# Mutations in a minibinder for GDP-mannose pyrophosphatase

The target, bacterial GDP-mannose pyrophosphatase: MQELNRESYDRGNGAVVLLYNKAKNTVVLTTQFRFPIYITDHSGFLIEAAVGLLDNAFPEARIIAEAEEETGFQITQVEKVFEAYMSPGSVTEKLYFFIAEYSDHNRRSMGGGLADEGEDIEVLEWSFEKALEAIKTGEIVDGKTIMLLQYLALNSILAVGKD

The starting binder: NRLFQRHLGAMDFAEDRHRFFARRVRRRIRRLEAEGSPGALRLAQRMREALRRITDAFKAVMYAVVDVLRRVFLGQ

Predicted starting complex, target first:
Amino acid sequence: MQELNRESYDRGNGAVVLLYNKAKNTVVLTTQFRFPIYITDHSGFLIEAAVGLLDNAFPEARIIAEAEEETGFQITQVEKVFEAYMSPGSVTEKLYFFIAEYSDHNRRSMGGGLADEGEDIEVLEWSFEKALEAIKTGEIVDGKTIMLLQYLALNSILAVGKD
Amino acid sequence: NRLFQRHLGAMDFAEDRHRFFARRVRRRIRRLEAEGSPGALRLAQRMREALRRITDAFKAVMYAVVDVLRRVFLGQ
Repeated sequence: MQELNRESYDRGNGAVVLLYNKAKNTVVLTTQFRFPIYITDHSGFLIEAAVGLLDNAFPEARIIAEAEEETGFQITQVEKVFEAYMSPGSVTEKLYFFIAEYSDHNRRSMGGGLADEGEDIEVLEWSFEKALEAIKTGEIVDGKTIMLLQYLALNSILAVGKD
Repeated sequence: NRLFQRHLGAMDFAEDRHRFFARRVRRRIRRLEAEGSPGALRLAQRMREALRRITDAFKAVMYAVVDVLRRVFLGQ
């Protein structure tokens, strides 16, 4: 049978979570260097929602842990909003999509990686309006992140514009 | 170009695997440091140095691959 050219079989599943604050109308994003971006964009930096690789762990527990590592916010629960394949056809990468409300009392560290530990992540707390504008300008070009930002708007979880 | 896109995907996957491997190692290092015995601290230090060397080697390979892919596919 067709076992040749099945390069997508080695891709793992992942999870992504967008942290939001209704009171401040803000979201938490990260920016970090990505080699595939660096090939085509000399900056190499990508603005993303927090992401984790699933490794036979429960998706909620894994993404809660990875979100705290990346953002510094200790989140106790997440809401699953959907699943999606990101590259149709021969790619088998499926992402599990979550949102979680945060507040300042959830902060346990400044987040981000440390350079001496090989990870260099900057944490961004942006107004929702700034994040939506960044999609329009192309400052945010990461598909999974755009999907979650637009989910927040579509479902009126955060306020769009002056209303 | 499908071949170029496949290489980009492979790089993305390798980078993700390294990043999350490093996080697992770092969590263990932090547990050893929290334990605080002289043996645990010594092991934590050795693991930090090993992780740094692994990460440096990984980055060196990834930058070399960037140079090759830019030259072959982008004329750079």

All structures and binding effects described here, however plausible, were computed rather than measured.

(1) The variant with histidine in place of Arg70 was compared with the starting binder, and its predicted binding was worse. In the binder's second helix, arginine had hydrogen-bonded to the backbone of target Tyr38 and Ile39. Histidine, probably too short to reach, only grazed Ile39.

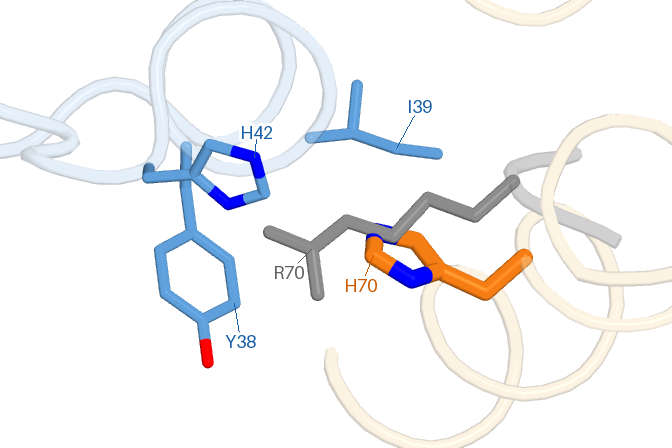
Histidine in place of binder Arg70 near target Tyr38, Ile39 and His42, with the old side chain gray, the new one orange and target residues blue. Only one of the repeated predictions is pictured each time, with dashes for its possible hydrogen bonds; the description keeps to bonds found in a majority of the models.

(2) With asparagine in place of Glu15, in the first helix, the binder's modelled hold was stronger. The residue still packed against target Phe35 but lost its backbone hydrogen bond there and its contact with target Arg34. The benefit may have come from wider resettling: binder Phe13, Arg17 and Val66 gained contacts with target Leu53, Asp55 and Phe35, respectively, although salt bridges from binder Asp16 and Arg24 disappeared. This variant became the current lead.

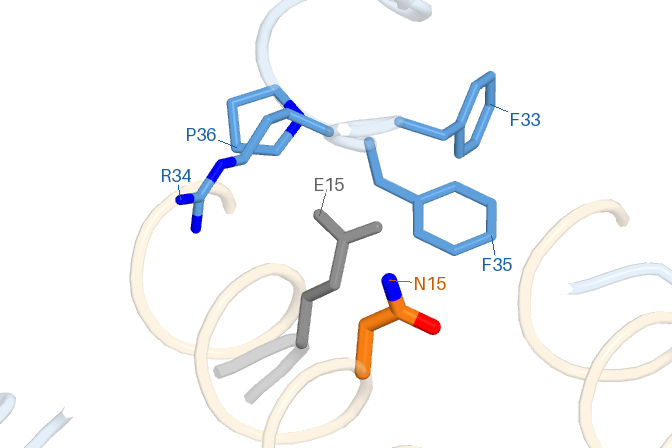
Asparagine in place of binder Glu15, beside target Arg34, Phe35 and Pro36.

(3) Tyrosine in place of Phe13 tended to leave predicted binding alone, and was not retained. The ring stayed against target Leu53 while exchanging target Tyr9 for Asp10, suggesting that the site tolerated either aromatic side chain.

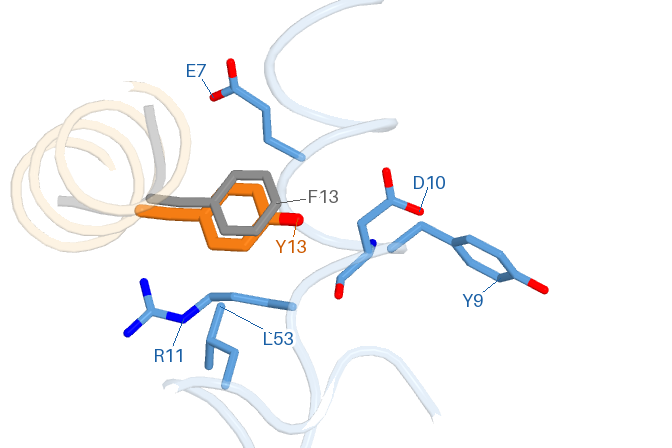
Tyrosine in place of binder Phe13, near target Tyr9, Asp10 and Leu53.

(4) For histidine in place of Arg19 with tyrosine in place of Ala22, the computed effect was strongly unfavorable. Histidine removed a positive charge near target Arg34 and hydrogen-bonded to target Gln32 and Glu119, while tyrosine packed against target Glu117 and Glu119. However, binder Arg23 lost its salt bridge to Glu119, and binder Arg17 its bridge to target Asp55. The new contacts may have displaced more valuable ones.

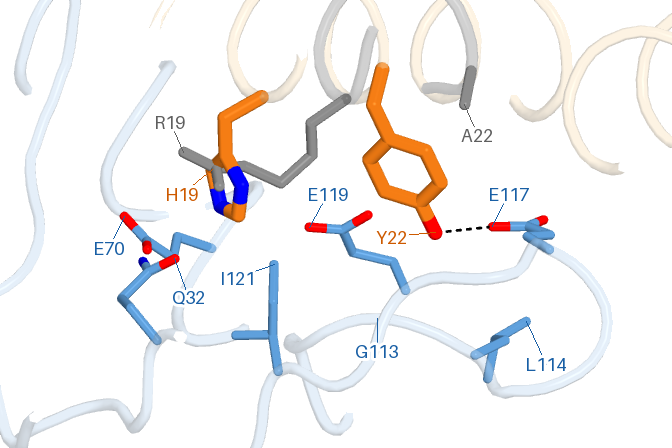
Histidine and tyrosine in place of binder Arg19 and Ala22, near target Gln32, Glu117 and Glu119.

(5) Incorporating leucine in place of both Phe4 and Arg19, with tyrosine in place of Arg26, sharply reduced predicted affinity. No reliable bound arrangement emerged. Phe4 had rested on target Ile39 and Thr40, and the arginines had lain beside the acidic loop spanning target Asp116 to Glu119. Either the lost ring or the lost charges could have mattered.

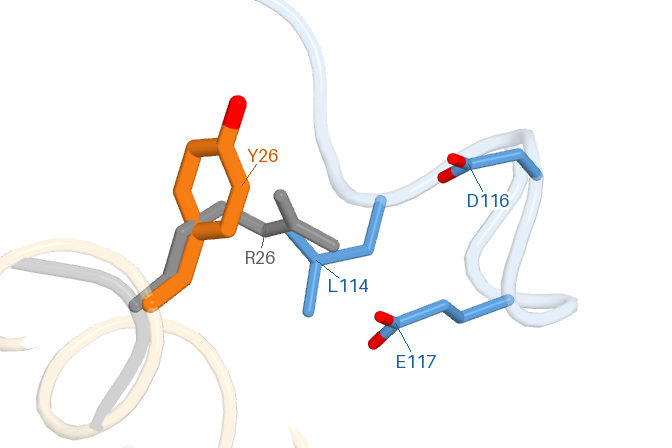
Tyrosine in place of binder Arg26, overlaid on the earlier design's pose near target Asp116 and Glu117.

(6) Methionine in place of Phe4 and glutamate in place of Phe13 made the binder bind worse in the model. Methionine kept target Ile39 but lost Thr40, and glutamate abandoned target Tyr9 and Leu53. New salt bridges elsewhere apparently did not compensate for removing the two flat, nonpolar rings.

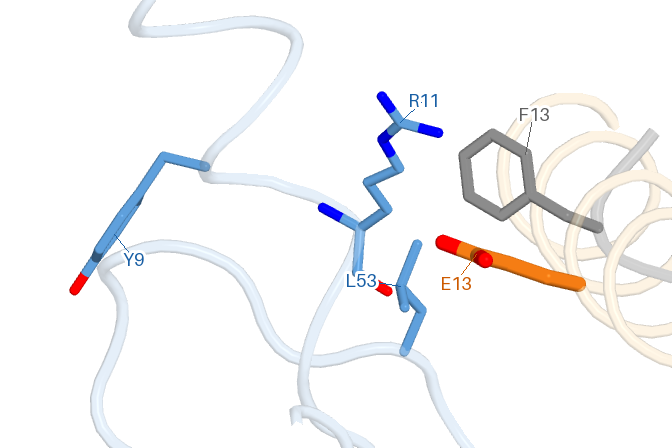
Glutamate in place of binder Phe13, near target Tyr9, Arg11 and Leu53.

(7) The variant with aspartate in place of Glu35 was judged equivalent to the current lead in predicted binding, and was set aside. Neither acid, in the binder's first helix, made lasting contact with the target.

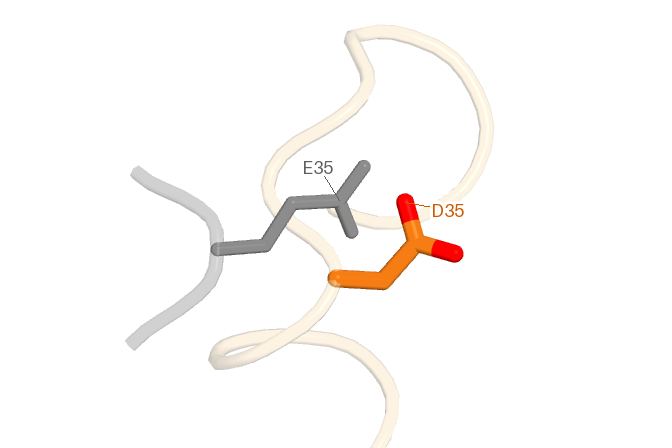
Aspartate in place of binder Glu35, with no target residue close enough to show.

(8) With glutamine in place of Gly9, tyrosine in place of Phe13 and proline in place of Asp67, the computed hold was stronger. Glycine had only brushed target Tyr9, whereas glutamine reached target Val91. Tyrosine lay against target Arg11, and binder Asp16 regained its salt bridge to target Arg34. Position 67 made no steady contact before or after. Since the tyrosine alone had been neutral, the gain probably required at least one of its companions. All three mutations entered the current lead.

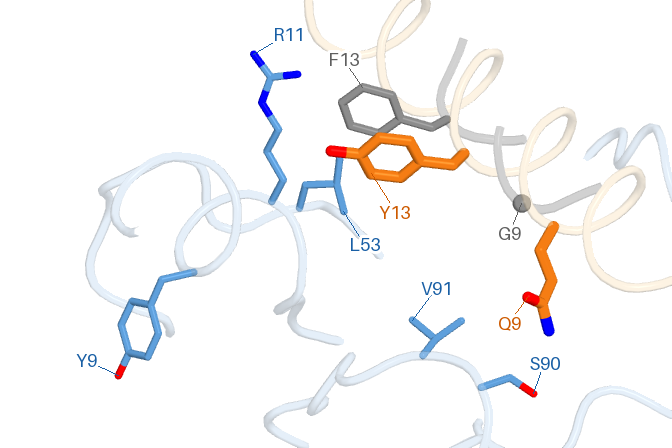
Glutamine and tyrosine in place of binder Gly9 and Phe13, near target Arg11 and Val91.

(9) Aspartate in place of Tyr13, together with glycine in place of Leu74, greatly worsened predicted binding. Aspartate gave up the packing against target Arg11 and sat near target Glu93, where the like charges presumably repelled. Glycine lost a light touch on target Ile39, and binder Arg17 lost its salt bridge to target Asp55.

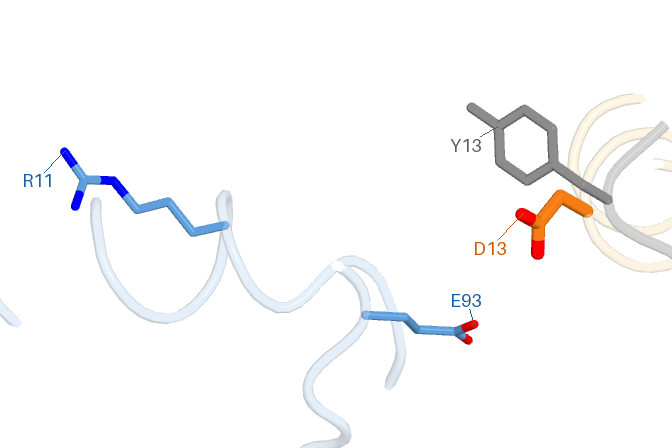
Aspartate in place of binder Tyr13, near target Arg11 and Glu93.

(10) For lysine in place of both Arg23 and Arg26, with glutamate in place of Leu69, the modelled effect was strongly unfavorable. The binder could not be placed with confidence. Arg23 had bridged target Glu66, Glu70 and Glu119, and Arg26 had paired with target Glu117. Lysine keeps the charge but lacks the broad guanidinium group suited to several partners. The new glutamate, replacing a leucine that grazed nonpolar target Ile39, could also have been responsible.

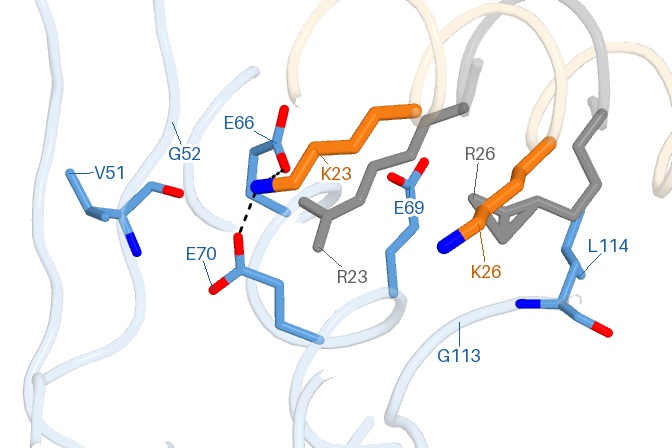
Lysine in place of binder Arg23 and Arg26, near target Glu66, Glu69 and Glu70.

(11) Incorporating tyrosine in place of Phe4, methionine in place of Leu8 and histidine in place of Arg70 greatly lowered expected affinity. No dependable complex was obtained. All three original residues had touched target Ile39, with Leu8 also covering target Pro36. The histidine had already been unfavorable alone, so the other mutations' contributions remained uncertain.

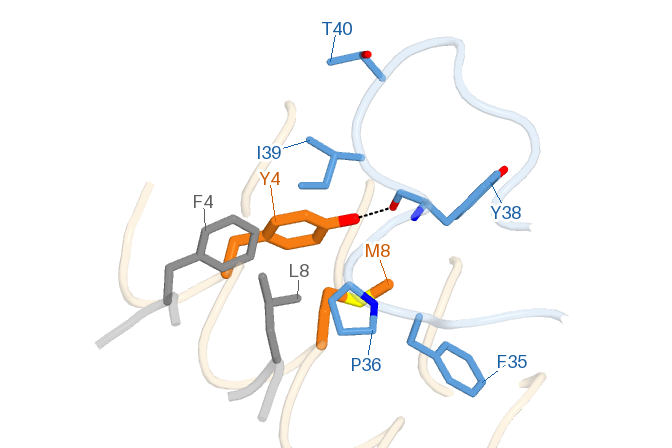
Tyrosine and methionine in place of binder Phe4 and Leu8, near target Pro36, Ile39 and Thr40.

(12) Phenylalanine in place of Leu8, arginine in place of Gln9 and valine in place of Arg27 made the binder bind far worse by prediction. Its position on the target became uncertain. Larger side chains may have crowded target Pro36 and Ile39, where Leu8 had rested, or target Val91, where Gln9 had. Valine also removed a positive charge at the edge of target Glu66.

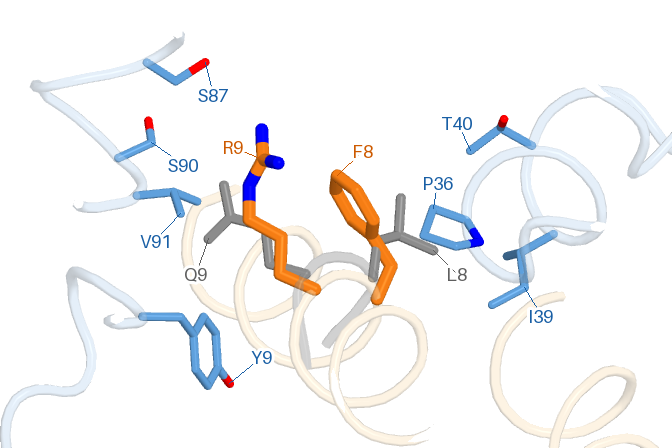
Phenylalanine and arginine in place of binder Leu8 and Gln9, near target Pro36, Ile39 and Val91.

(13) The variant with proline in place of Arg2 was judged about equal to the current lead in computed binding, and was not kept. Neither residue steadily touched the target, and proline is often tolerated at the start of a helix.

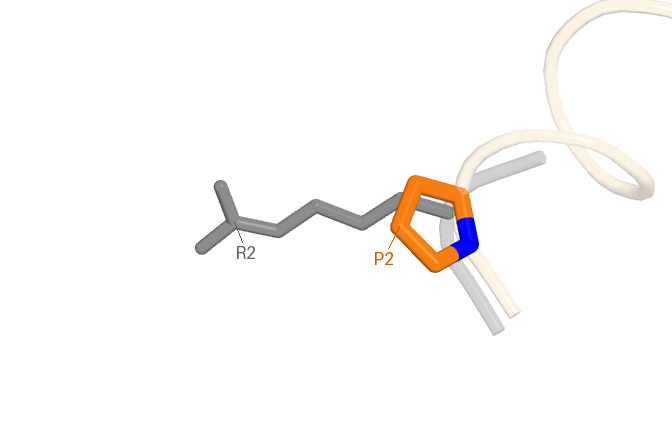
Proline in place of binder Arg2, with no target residue near enough to draw.

(14) With leucine in place of Gln9, alanine in place of Tyr13 and aspartate in place of Tyr63, the predicted hold was weaker. Leucine preserved the contact with target Val91, but alanine lost target Arg11, and aspartate left the aromatic cluster of target Phe33, Phe35 and Tyr38. The missing rings were the likelier cause, although neither was removed alone.

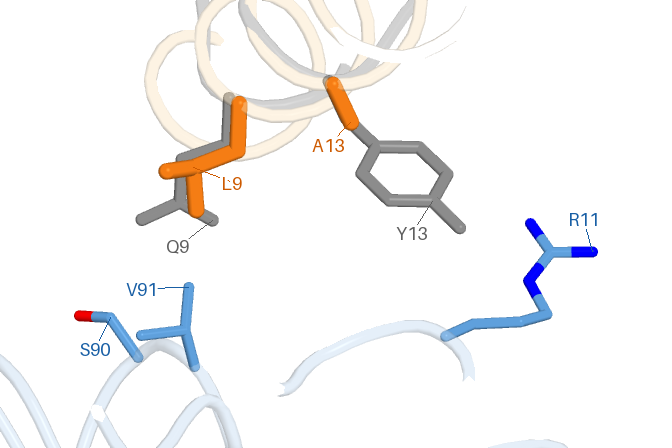
Leucine and alanine in place of binder Gln9 and Tyr13, near target Arg11 and Val91.

(15) Leucine in place of Arg48, combined with phenylalanine in place of Leu69, worsened modelled binding considerably. Leucine could not reproduce the salt bridge to target Glu117. Phenylalanine packed more fully against target Ile39, but binder Phe4 lost both that residue and target Thr40, suggesting that the two rings competed for space.

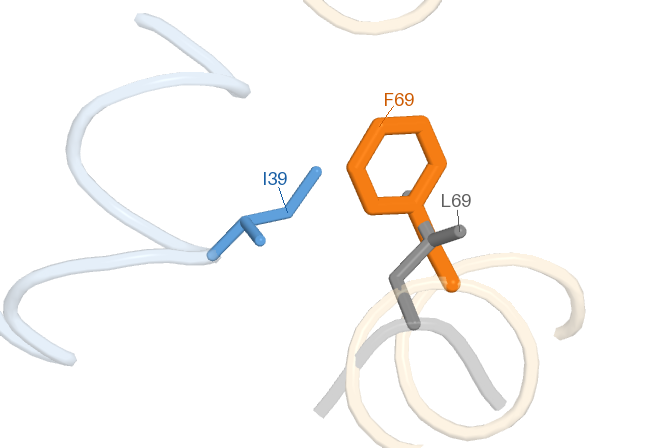
Phenylalanine in place of binder Leu69, beside target Ile39.

(16) For asparagine in place of Arg30 with isoleucine in place of Val66, the computed effect was neutral, and the current lead stood. Isoleucine covered target Phe35, Tyr38 and Ile39 as valine had. Asparagine gave up a salt bridge to target Glu69, while binder Ala22 and Leu51 gained packing against target Gly118 and Glu117. Gains and losses may have balanced.

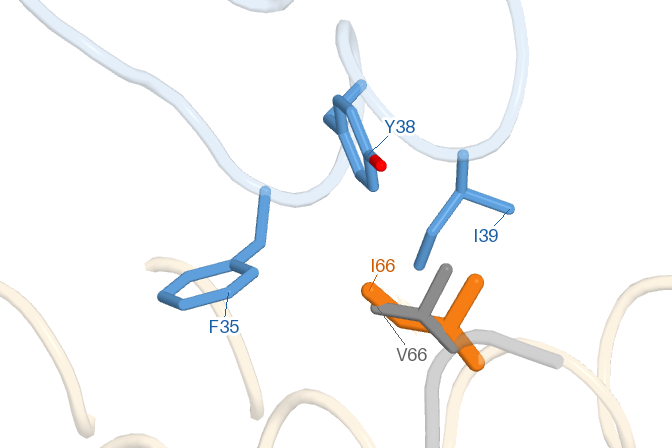
Isoleucine in place of binder Val66, beside target Phe35, Tyr38 and Ile39.

(17) Incorporating lysine in place of Met62 severely reduced predicted affinity, leaving no trustworthy binding pose. Methionine had packed against target Phe35 from the second helix. As the only mutation, lysine could be held responsible, probably because its charge was ill suited to this nonpolar contact.

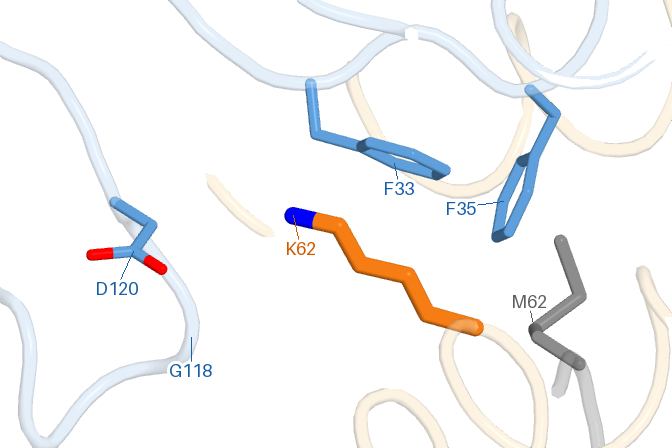
Lysine in place of binder Met62, near target Phe33 and Phe35.

(18) Glutamine in place of Arg30 and glycine in place of Ala50 made the binder bind better in the model. Neither new residue steadily touched the target, and salt bridges to target Glu69 and Arg34 were lost. However, binder Ala22, Leu51 and Arg52 gained contacts with target Gly118, Glu117 and Asp116, respectively. A closer fit to this loop may have explained the gain, though it could not be assigned to either mutation. Both were retained.

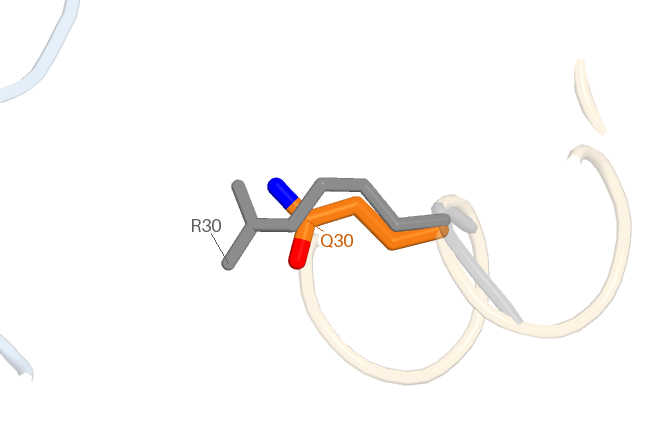
Glutamine in place of binder Arg30, with the old binder overlaid on the new pose and no target residue close enough to show.

This last variant was the best overall, with predicted binding far better than at the start. It carried Gln9, Tyr13, Asn15, Gln30, Gly50 and Pro67.

The final binder: NRLFQRHLQAMDYANDRHRFFARRVRRRIQRLEAEGSPGALRLAQRMREGLRRITDAFKAVMYAVVPVLRRVFLGQ

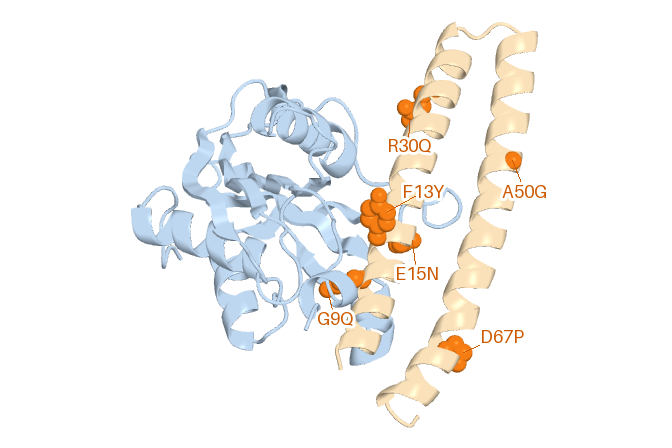
The final complex, with the target pale blue, the binder pale orange and side chains differing from the start as orange spheres.

The predictions favored a binder that served two target surfaces. The nonpolar patch from target Phe33 to Thr40 was covered by hydrophobic side chains at binder Phe4, Leu8, Met11, Met62, Tyr63 and Val66, with the long Arg70 reaching the target backbone. The acidic surface, comprising target Glu66, Glu69, Glu70 and the loop from Asp116 to Asp120, was met by positive charges at binder Arg23, Arg26, Arg27, Arg48, Arg52 and Lys59. Elsewhere, the models favored an aromatic ring at binder position 13 and asparagine over glutamate at 15.

The clearest changes to avoid were lysine at binder position 62 and histidine at 70. Evidence from combined mutations also weighed against acids at 13 and 63, extra bulk at 8, 22 and 69, and replacing Phe4, Arg23, Arg26 or Arg48.